# Side-chain swaps in a nanobody against a Rosaceae BMT5-like protein

Our target is a protein from the rose family, Rosaceae, containing a 25S rRNA (uridine-N(3))-methyltransferase BMT5-like domain. The site is mostly loops, flanked by helices, and the binder is a nanobody.

Target sequence: MGEKTIMHYSSSQKILLVGEGNFSFAACLAKEFGSAVKMVATSFDSKESLMQKYSNVMSTLNELKGKGCTVLHDVDVHTISQHPRLTNRRFDRIVFNFPHAGFILMEHNKIQIKLHQDLVKGYFTSAREMLTESGEVHVTHKTTHPFSKWNIVKLAEEVGLFLVEEAQFTRADYPGYINKKGSGRKCNRTFRVGQCSTYKFAKLPLQLNKPASELGHFSLRSFHLAENLPPYKINLLDGRQLFLSVVDPNCLWGIAN

Starting nanobody: QWQLVESGGGLVQAGGSLRLSCTASGFTISNKVMGWYRQTAGNEREWVAFISPGGSTLYADSVEGRFTISRDNAKNTVYLQMNSLKPEDTAVYYCAAFEPSGGGFPPDTYWGQGTPVTVSS

A model of the two together, with the target as the first chain:
């Protein structure tokens, strides 16, 4: 049948999922698509650990594999681009929902935040190397204090990924996406429900290392403070927009003058 | 099956040094924040030091300048070098591994069984 879609994702995309818990997000996508042959779903957990943590996970894994999804265990974000099963693969969407480095210190502690930032930056670094030219790296993250201090957009820019969109995240848009502590009578409790966004990032196109005549339109954007978007915008010839906090004149000749 | 095993504890004179080791089996430490904690009888565990996957370190004020945490991912081992030991450092020392998480699930923490350290005056 034709292309199937759910929110930001479609059955025609090669999708890499990072940091899955019980794989219910992957299962949601696979169910909507009817086939998961273009999907790779990964988690930090070993298969043994998953079975100890999540009572229904084997059923979910069997469903995913039955729909053609590649499932990988023990996958580290810092080395995922060098994983033997992934070294020659490129993805249109790479997705990490709600990254977390572990509860070492309190969430507002600046060292705890630095540990979260190291995790997220490691993710961006690896994901950048696995993208198709027009692909996107997604992170879903809380936007409230102290999570706003993680500075996700800046971390992405430090590794050459630039904001395409910040979209509001609502769990209800993903039927069957649940965490273990939210099952049944506690379905909204295990993450502090607050404002969350899916942040979408892209590489600068290779064409930005070319004369300005080959680039799209480039403009300065005045920020609406509630949006908290970077001050610069590139309008690409293919219709996409990238948002940047700084401009590198050596890479963006149209701005240099 | 997963395990963290501490070693290197024992009796030492004040002003002396000890090196604690913690080796993981059944999982790798490379993507995990690793930490050392200590506990005296009748009290809660207190953190001592941690080290990120990238090598960033943090120390409790009571040990900074005297203790050094390090990791050797190839040996799946984390170390605590304890110098200039004081009687106040007497405790059971525990190794911890903090697993990263995603998808909206709480992260797990893994604890060793502990190694006793006694610093005599």
């Amino acid at each position: 049948m034709g292309e199937k879609t759910i929110m930001h994702y479609s059955s025609s995309q090669k999708i890499l999922l990072v940091g899955e818990g019980n794989f219910s997000f992957a299962a949601c996508l696979a169910k909507e698509f009817g086939s998961a042959v273009k999907m790779v779903a990964t988690s930090f957990d070993s298969k043994e650990s998953l079975m100890q943590k999540y009572s229904n996970v084997m059923s979910t894994l069997n469903e995913l594999k039955g729909k053609g999804c590649t499932v990988l265990h023990d996958v580290d974000v810092h080395t995922i681009s060098q994983h033997p099963r992934l070294t020659n693969r490129r993805f249109d969407r790479i997705v990490f929902n709600f990254p977390h480095a572990g509860f070492i210190l309190m969430e507002h502690n600046k060292i705890q935040i630095k540990l979260h930032q190291d995790l997220v930056k490691g993710y961006f670094t690896s994901a950048r190397e696995m993208l198709t030219e027009s692909g996107e790296v997604h992170v879903t993250h809380k936007t409230t204090h102290p999570f706003s201090k993680w500075n996700i957009v800046k971390l992405a820019e430090e590794v050459g990924l630039f904001l395409v969109e910040e979209a509001q995240f609502t769990r209800a848009d993903y039927p069957g996406y649940i965490n273990k502590k939210g099952s049944g009578r506690k379905c909204n409790r295990t993450f502090r429900v607050g404002q969350c966004s899916t942040y979408k990032f892209a590489k600068l196109p290779l064409q930005l290392n070319k004369p300005a005549s080959e680039l799209g339109h480039f403009s300065l954007r005045s920020f609406h403070l509630a949006e908290n978007l970077p001050p610069y915008k590139i309008n690409l010839l293919d219709g996409r927009q990238l948002f940047l906090s700084v401009v590198d004149p050596n890479c963006l000749w149209g701005i240099a003058n | 099956q997963w395990q963290l095993v501490e070693s290197g504890g024992g009796l030492v004179q004040a002003g002396g040094s000890l090196r604690l080791s913690c080796t993981a089996s059944g999982f790798t430490i490379s993507n995990k924040v690793m930490g050392w904690y200590r506990q005296t009888a009748g009290n809660e565990r207190e953190w001592v030091a941690f080290i990120s996957p990238g090598g960033s370190t943090l120390y409790a004020d009571s040990v900074e300048g005297r203790f050094t945490i390090s990791r050797d991912n190839a040996k799946n081992t984390v170390y605590l070098q304890m110098n200039s030991l004081k009687p106040e450092d007497t405790a059971v020392y525990y190794c911890a591994a903090f697993e990263p998480s995603g998808g909206g699930f709480p992260p797990d923490t893994y604890w060793g069984q502990g190694t006793p350290v006694t610093v005599s005056s």

Numbering runs sequentially along each chain, rather than by an antibody scheme. On one side of the site, target Ile104, Leu105, Ile111 and Leu115 form a hydrophobic patch, which meets binder Val33, Trp47, Phe50 and Leu58. On the other, the binder's CDR3 loop runs along the target's backbone at Asn97 and His100 and reaches Asn179.

All the structures and effects we discuss come from a structure prediction model, so real binding may differ.

## Proline in place of Gly104

We begin in CDR3, with proline in place of Gly104, and predicted binding is reduced. The glycine backbone hydrogen-bonds to target Asn179, whereas proline rests against target Ile178 and Phe191. Some contacts appear elsewhere, but binder Gly103 loses its hydrogen bond to target Tyr177, and binder Asp108 its salt bridge to target Lys53. Proline's rigid ring probably reshapes the loop. We keep glycine.

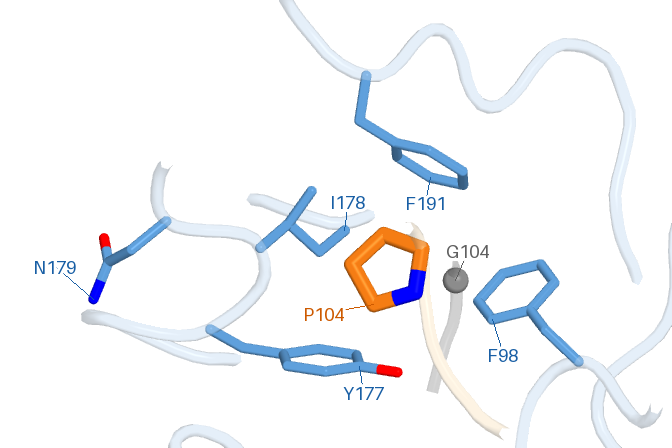
Proline in place of Gly104 near target Ile178, Asn179 and Phe191, with the old side chain gray, the new one orange and target residues blue. Only one of the repeated predictions is pictured each time, with dashes for its possible hydrogen bonds; a bond that most other predictions lack is treated as absent in the text.

## Isoleucine in place of Glu99

With isoleucine in place of Glu99, also in CDR3, predicted binding is essentially unchanged. Glutamate sits near target Asp45, negative beside negative, while isoleucine only grazes target Phe44, Asp45, Ala101 and Gly102. Any relief may be offset elsewhere: binder Phe105 loses contact with target Asn179 and Lys180, and the salt bridge to target Lys53 disappears. The starting design stays.

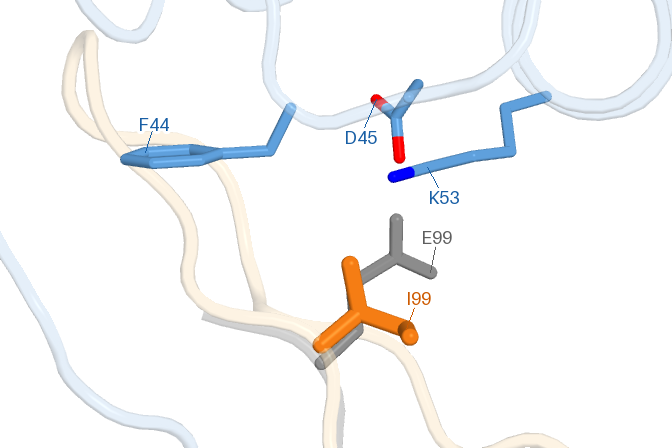
Isoleucine in place of Glu99, with target Phe44, Asp45 and Lys53.

## Tryptophan in place of Val33

Tryptophan in place of Val33, in CDR1, is predicted to be severely damaging. Valine fits against target Ile104 and Leu115. With tryptophan, the model cannot place the nanobody reliably, so we have no new contacts to read. The likely trouble is too much bulk, and valine remains.

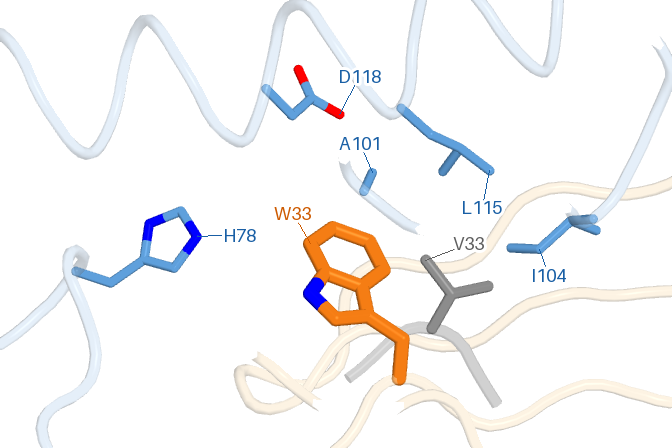
Tryptophan in place of Val33, with target residues including Ile104 and Leu115.

## Lysine in place of Gly104

The variant with lysine in place of Gly104 is far less likely to bind, by the model. Where glycine had its backbone bond to target Asn179, there is now no dependable arrangement of the complex. Together with proline, this suggests that the turn needs glycine's small size or backbone freedom, and glycine stays.

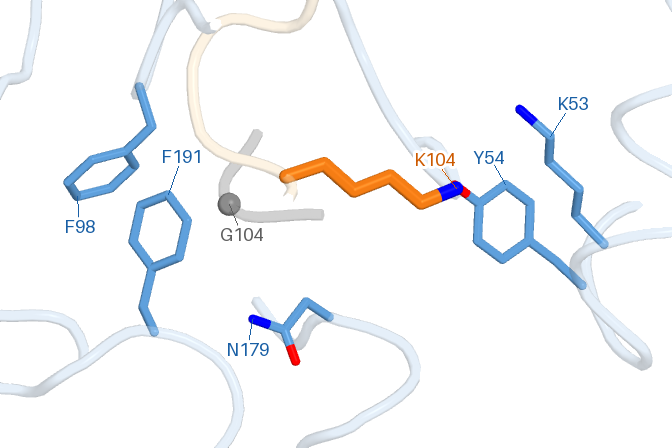
Lysine in place of Gly104, laid onto the earlier design's pose, near target Lys53, Tyr54 and Asn179.

## Arginine in place of Tyr110

Put arginine in place of Tyr110, at the end of CDR3, and predicted affinity decreases. Neither residue touches the target consistently, so the contacts do not explain this result. We retain tyrosine.

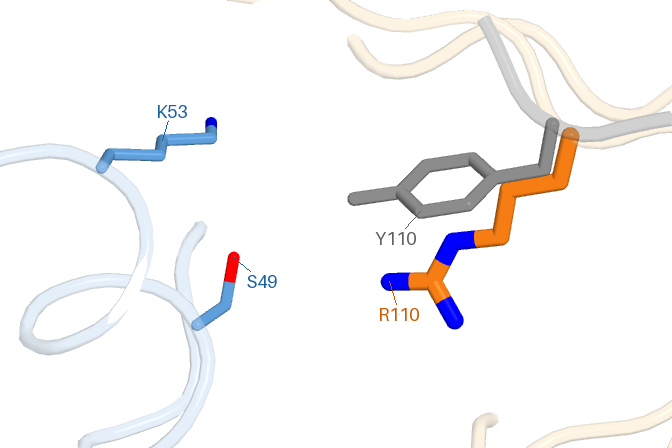
Arginine in place of Tyr110, with target Ser49 and Lys53.

## Histidine in place of Ser101

Histidine in place of Ser101 gives what is expected to be a much weaker binder. This CDR3 serine pairs with target His100 through a hydrogen bond between their backbones, while the histidine variant finds no trustworthy docking. Such a close approach may leave no room for a ring. Serine is kept.

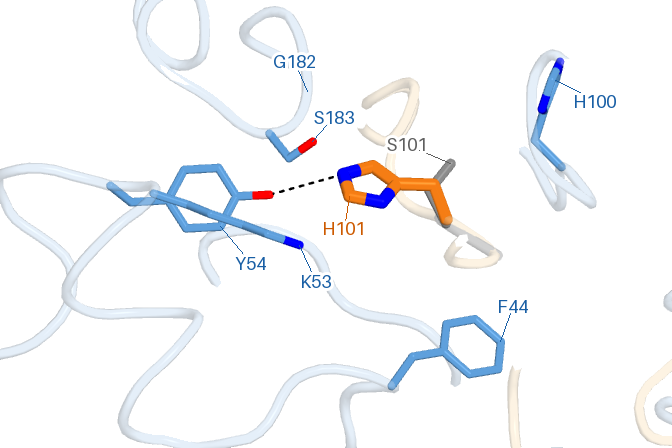
Histidine in place of Ser101, with target Phe44, Tyr54 and His100 among its surroundings.

## Threonine in place of Glu99

With threonine in place of Glu99, predicted affinity increases greatly. The negative charge at this position goes, and threonine lightly brushes target Phe44, Asp45, Ala101 and Gly102. Binder Asn31 gains a hydrogen bond to the backbone of target Phe44, although binder Asp108 now lies near the like-charged target Asp45.

Remember that isoleucine removes the same charge without a predicted gain. Threonine, smaller and polar, may relieve the repulsion while sparing the loop contacts that isoleucine loses. This becomes the best design so far.

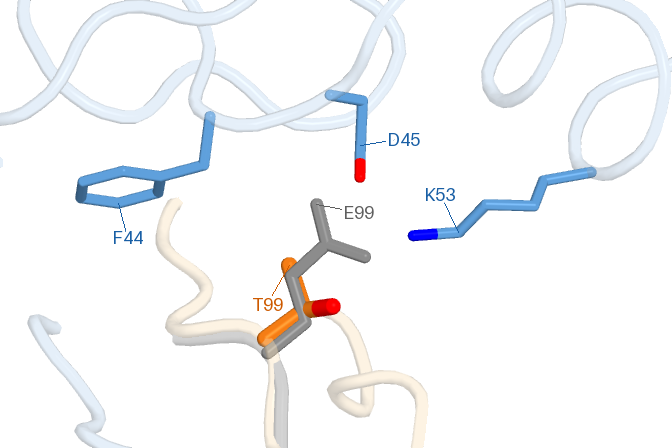
Threonine in place of Glu99, with target Phe44, Asp45 and Lys53.

## Tryptophan in place of Phe98

On that background, tryptophan in place of Phe98 is predicted to be advantageous. The CDR3 phenylalanine lies against target Phe103 and Ile104. Tryptophan keeps the Ile104 contact and hydrogen-bonds to the backbone of Phe103, while binder Asn31 gains a bond to the backbone of target Val75. The indole ring offers both a hydrophobic face and a hydrogen-bond donor, which plausibly suits this loop. We carry Trp98 forward with Thr99.

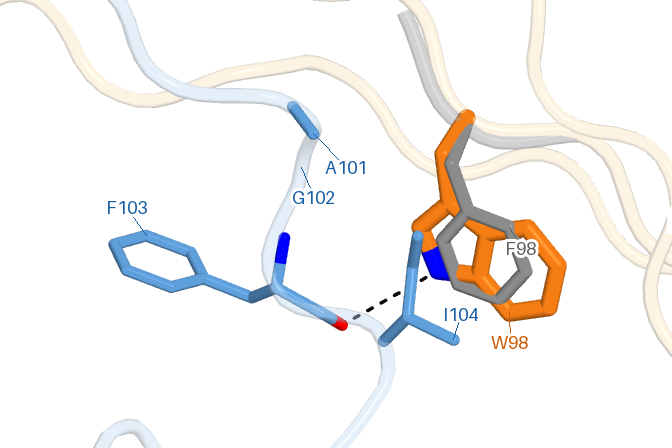
Tryptophan in place of Phe98, beside target Ala101, Gly102, Phe103 and Ile104.

## Serine in place of Gly54

In CDR2, serine in place of Gly54 is predicted to be tolerated, with no clear gain. Glycine hardly reaches target His78 and Asp118; serine leans on the histidine and hydrogen-bonds to the aspartate. Perhaps the new bond only repays the cost of displacing water. The swap is not kept.

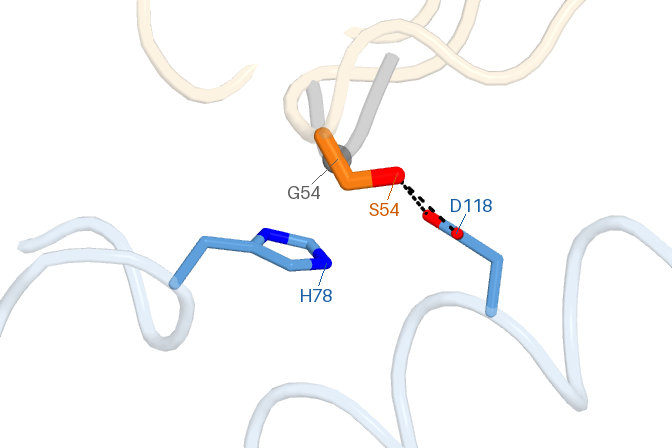
Serine in place of Gly54, with target His78 and Asp118.

## Arginine in place of Asp108

Arginine in place of Asp108 reverses a CDR3 charge and leaves predicted binding about the same. Aspartate forms a salt bridge with target Lys53 but sits near target Asp45. Arginine instead hydrogen-bonds to target Ser49 and Gln52. The backbone of binder Pro106 picks up target Lys53, while binder Phe105 loses target Lys180. The gains and losses seem to cancel, and aspartate stays.

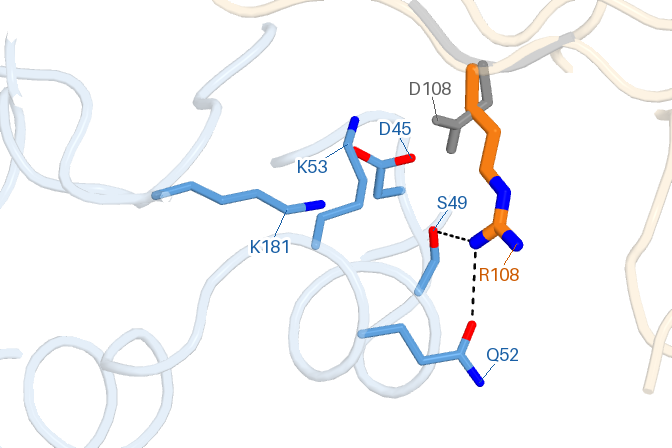
Arginine in place of Asp108, near target Asp45, Ser49, Gln52 and Lys53.

## Tyrosine in place of Leu58

With tyrosine in place of Leu58, in CDR2, predicted affinity holds steady. Both side chains lie against target Ile111, Lys114 and Leu115, so the ring apparently adds little on this helix. We continue with leucine.

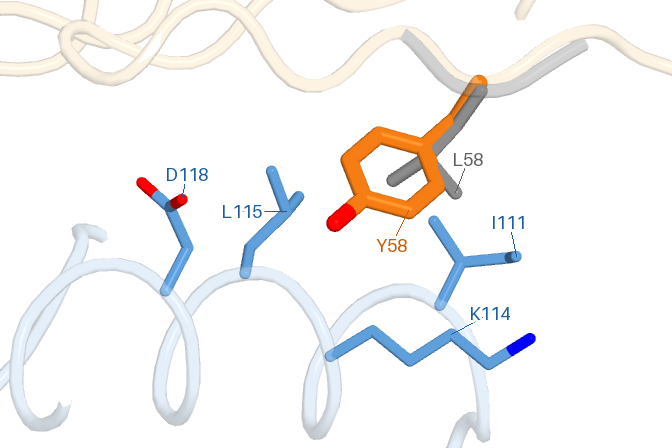
Tyrosine in place of Leu58, with target Ile111, Lys114, Leu115 and Asp118.

## Tryptophan in place of Phe50

Now take tryptophan in place of Phe50, also in CDR2: predicted binding is sharply reduced. Phenylalanine spans target Ile104, Leu105, Ile111 and Leu115, but tryptophan retains only Ile104 and Leu115. The losses spread, as binder Val33 parts from target Leu115, binder Ser52 from target Asp118, and binder Asn31 from target Val75. The larger ring may wedge the surfaces apart, so phenylalanine remains.

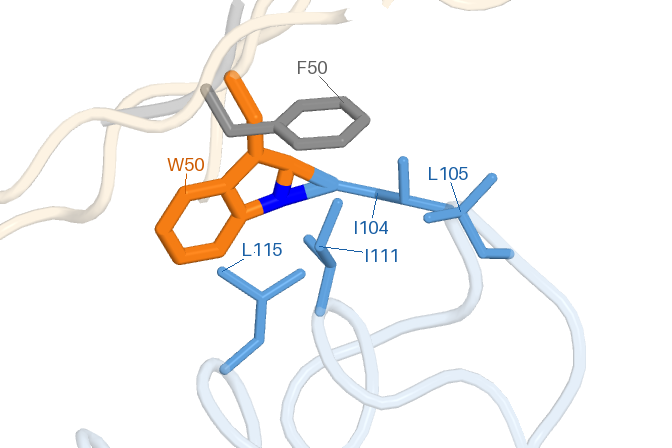
Tryptophan in place of Phe50, with target Ile104, Leu105, Ile111 and Leu115.

## Leucine in place of Ser56

The variant with leucine in place of Ser56 is expected to be a stronger binder. This CDR2 position trades a hydrogen bond to target Asp118 for packing against the same residue, and binder Ser52 loses its own packing there. Leucine is an unusual partner for aspartate. It may cover more surface, though the contacts give no clear explanation. Leu56 joins the best design so far.

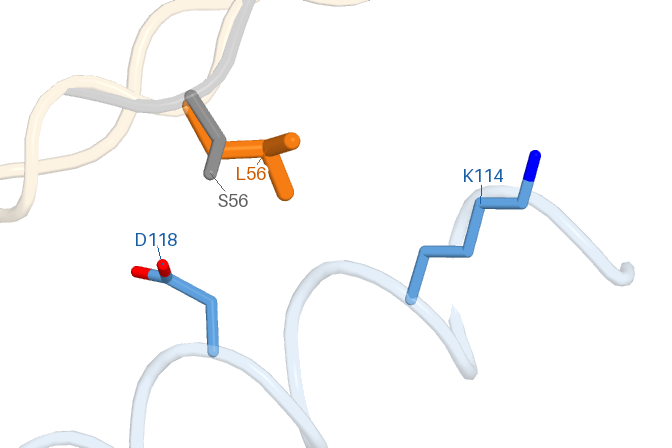
Leucine in place of Ser56, with target Lys114 and Asp118.

## Tryptophan in place of Leu58

Tryptophan in place of Leu58 makes the nanobody less likely to bind, by the model. Like leucine, it meets target Ile111, Lys114 and Leu115, but binder Phe50 loses its contact with Leu115. Since tyrosine is tolerated here, albeit before Leu56 is added, the still larger ring may crowd its neighbours. Leucine is retained.

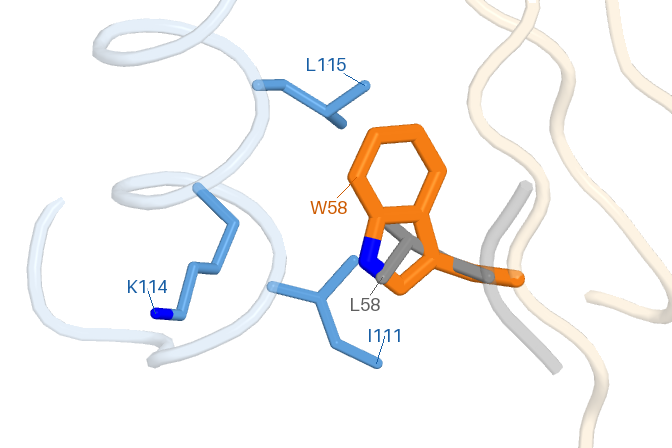
Tryptophan in place of Leu58, with target Ile111, Lys114 and Leu115.

## What this target wants from a binder

The best design overall carries Leu56, Trp98 and Thr99. It is expected to be a much stronger binder than the start, and its interface is modelled with confidence.

Its sequence: QWQLVESGGGLVQAGGSLRLSCTASGFTISNKVMGWYRQTAGNEREWVAFISPGGLTLYADSVEGRFTISRDNAKNTVYLQMNSLKPEDTAVYYCAAWTPSGGGFPPDTYWGQGTPVTVSS

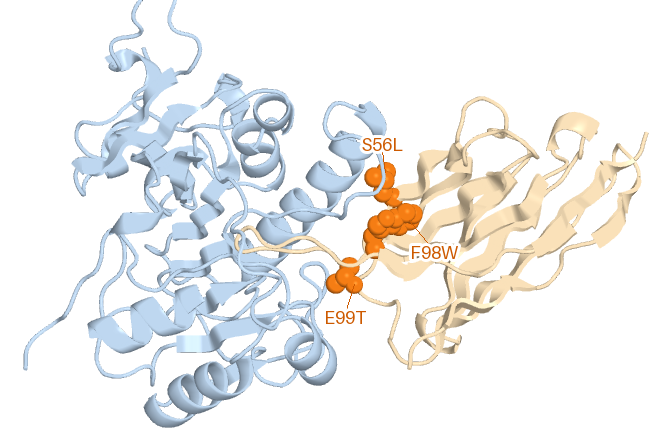
The whole complex, with the target pale blue, the binder pale orange and the side chains that differ from the start as orange spheres.

The predictions favor closely fitted hydrophobic residues over the target patch from Ile104 to Leu115, supplied by binder Val33, Trp47, Phe50 and Leu58, with Leu56 nearby at target Asp118. They favor tryptophan at binder position 98, where it can bond to the target's backbone, but disfavor it at 33, 50 and 58.

In CDR3, they favor small, neutral threonine at 99 near target Asp45. Binder Ser101 and Gly103 provide backbone hydrogen bonds, while Pro100, Phe105 and Pro107 provide packing, and CDR1's Asn31 adds bonds to the target's backbone. The swaps to avoid in CDR3, by the model, are histidine at 101, proline or lysine at 104, and arginine at 110. Overall, the predictions favor a compact CDR3 tip beside a hydrophobic face that covers the target's patch without overfilling it.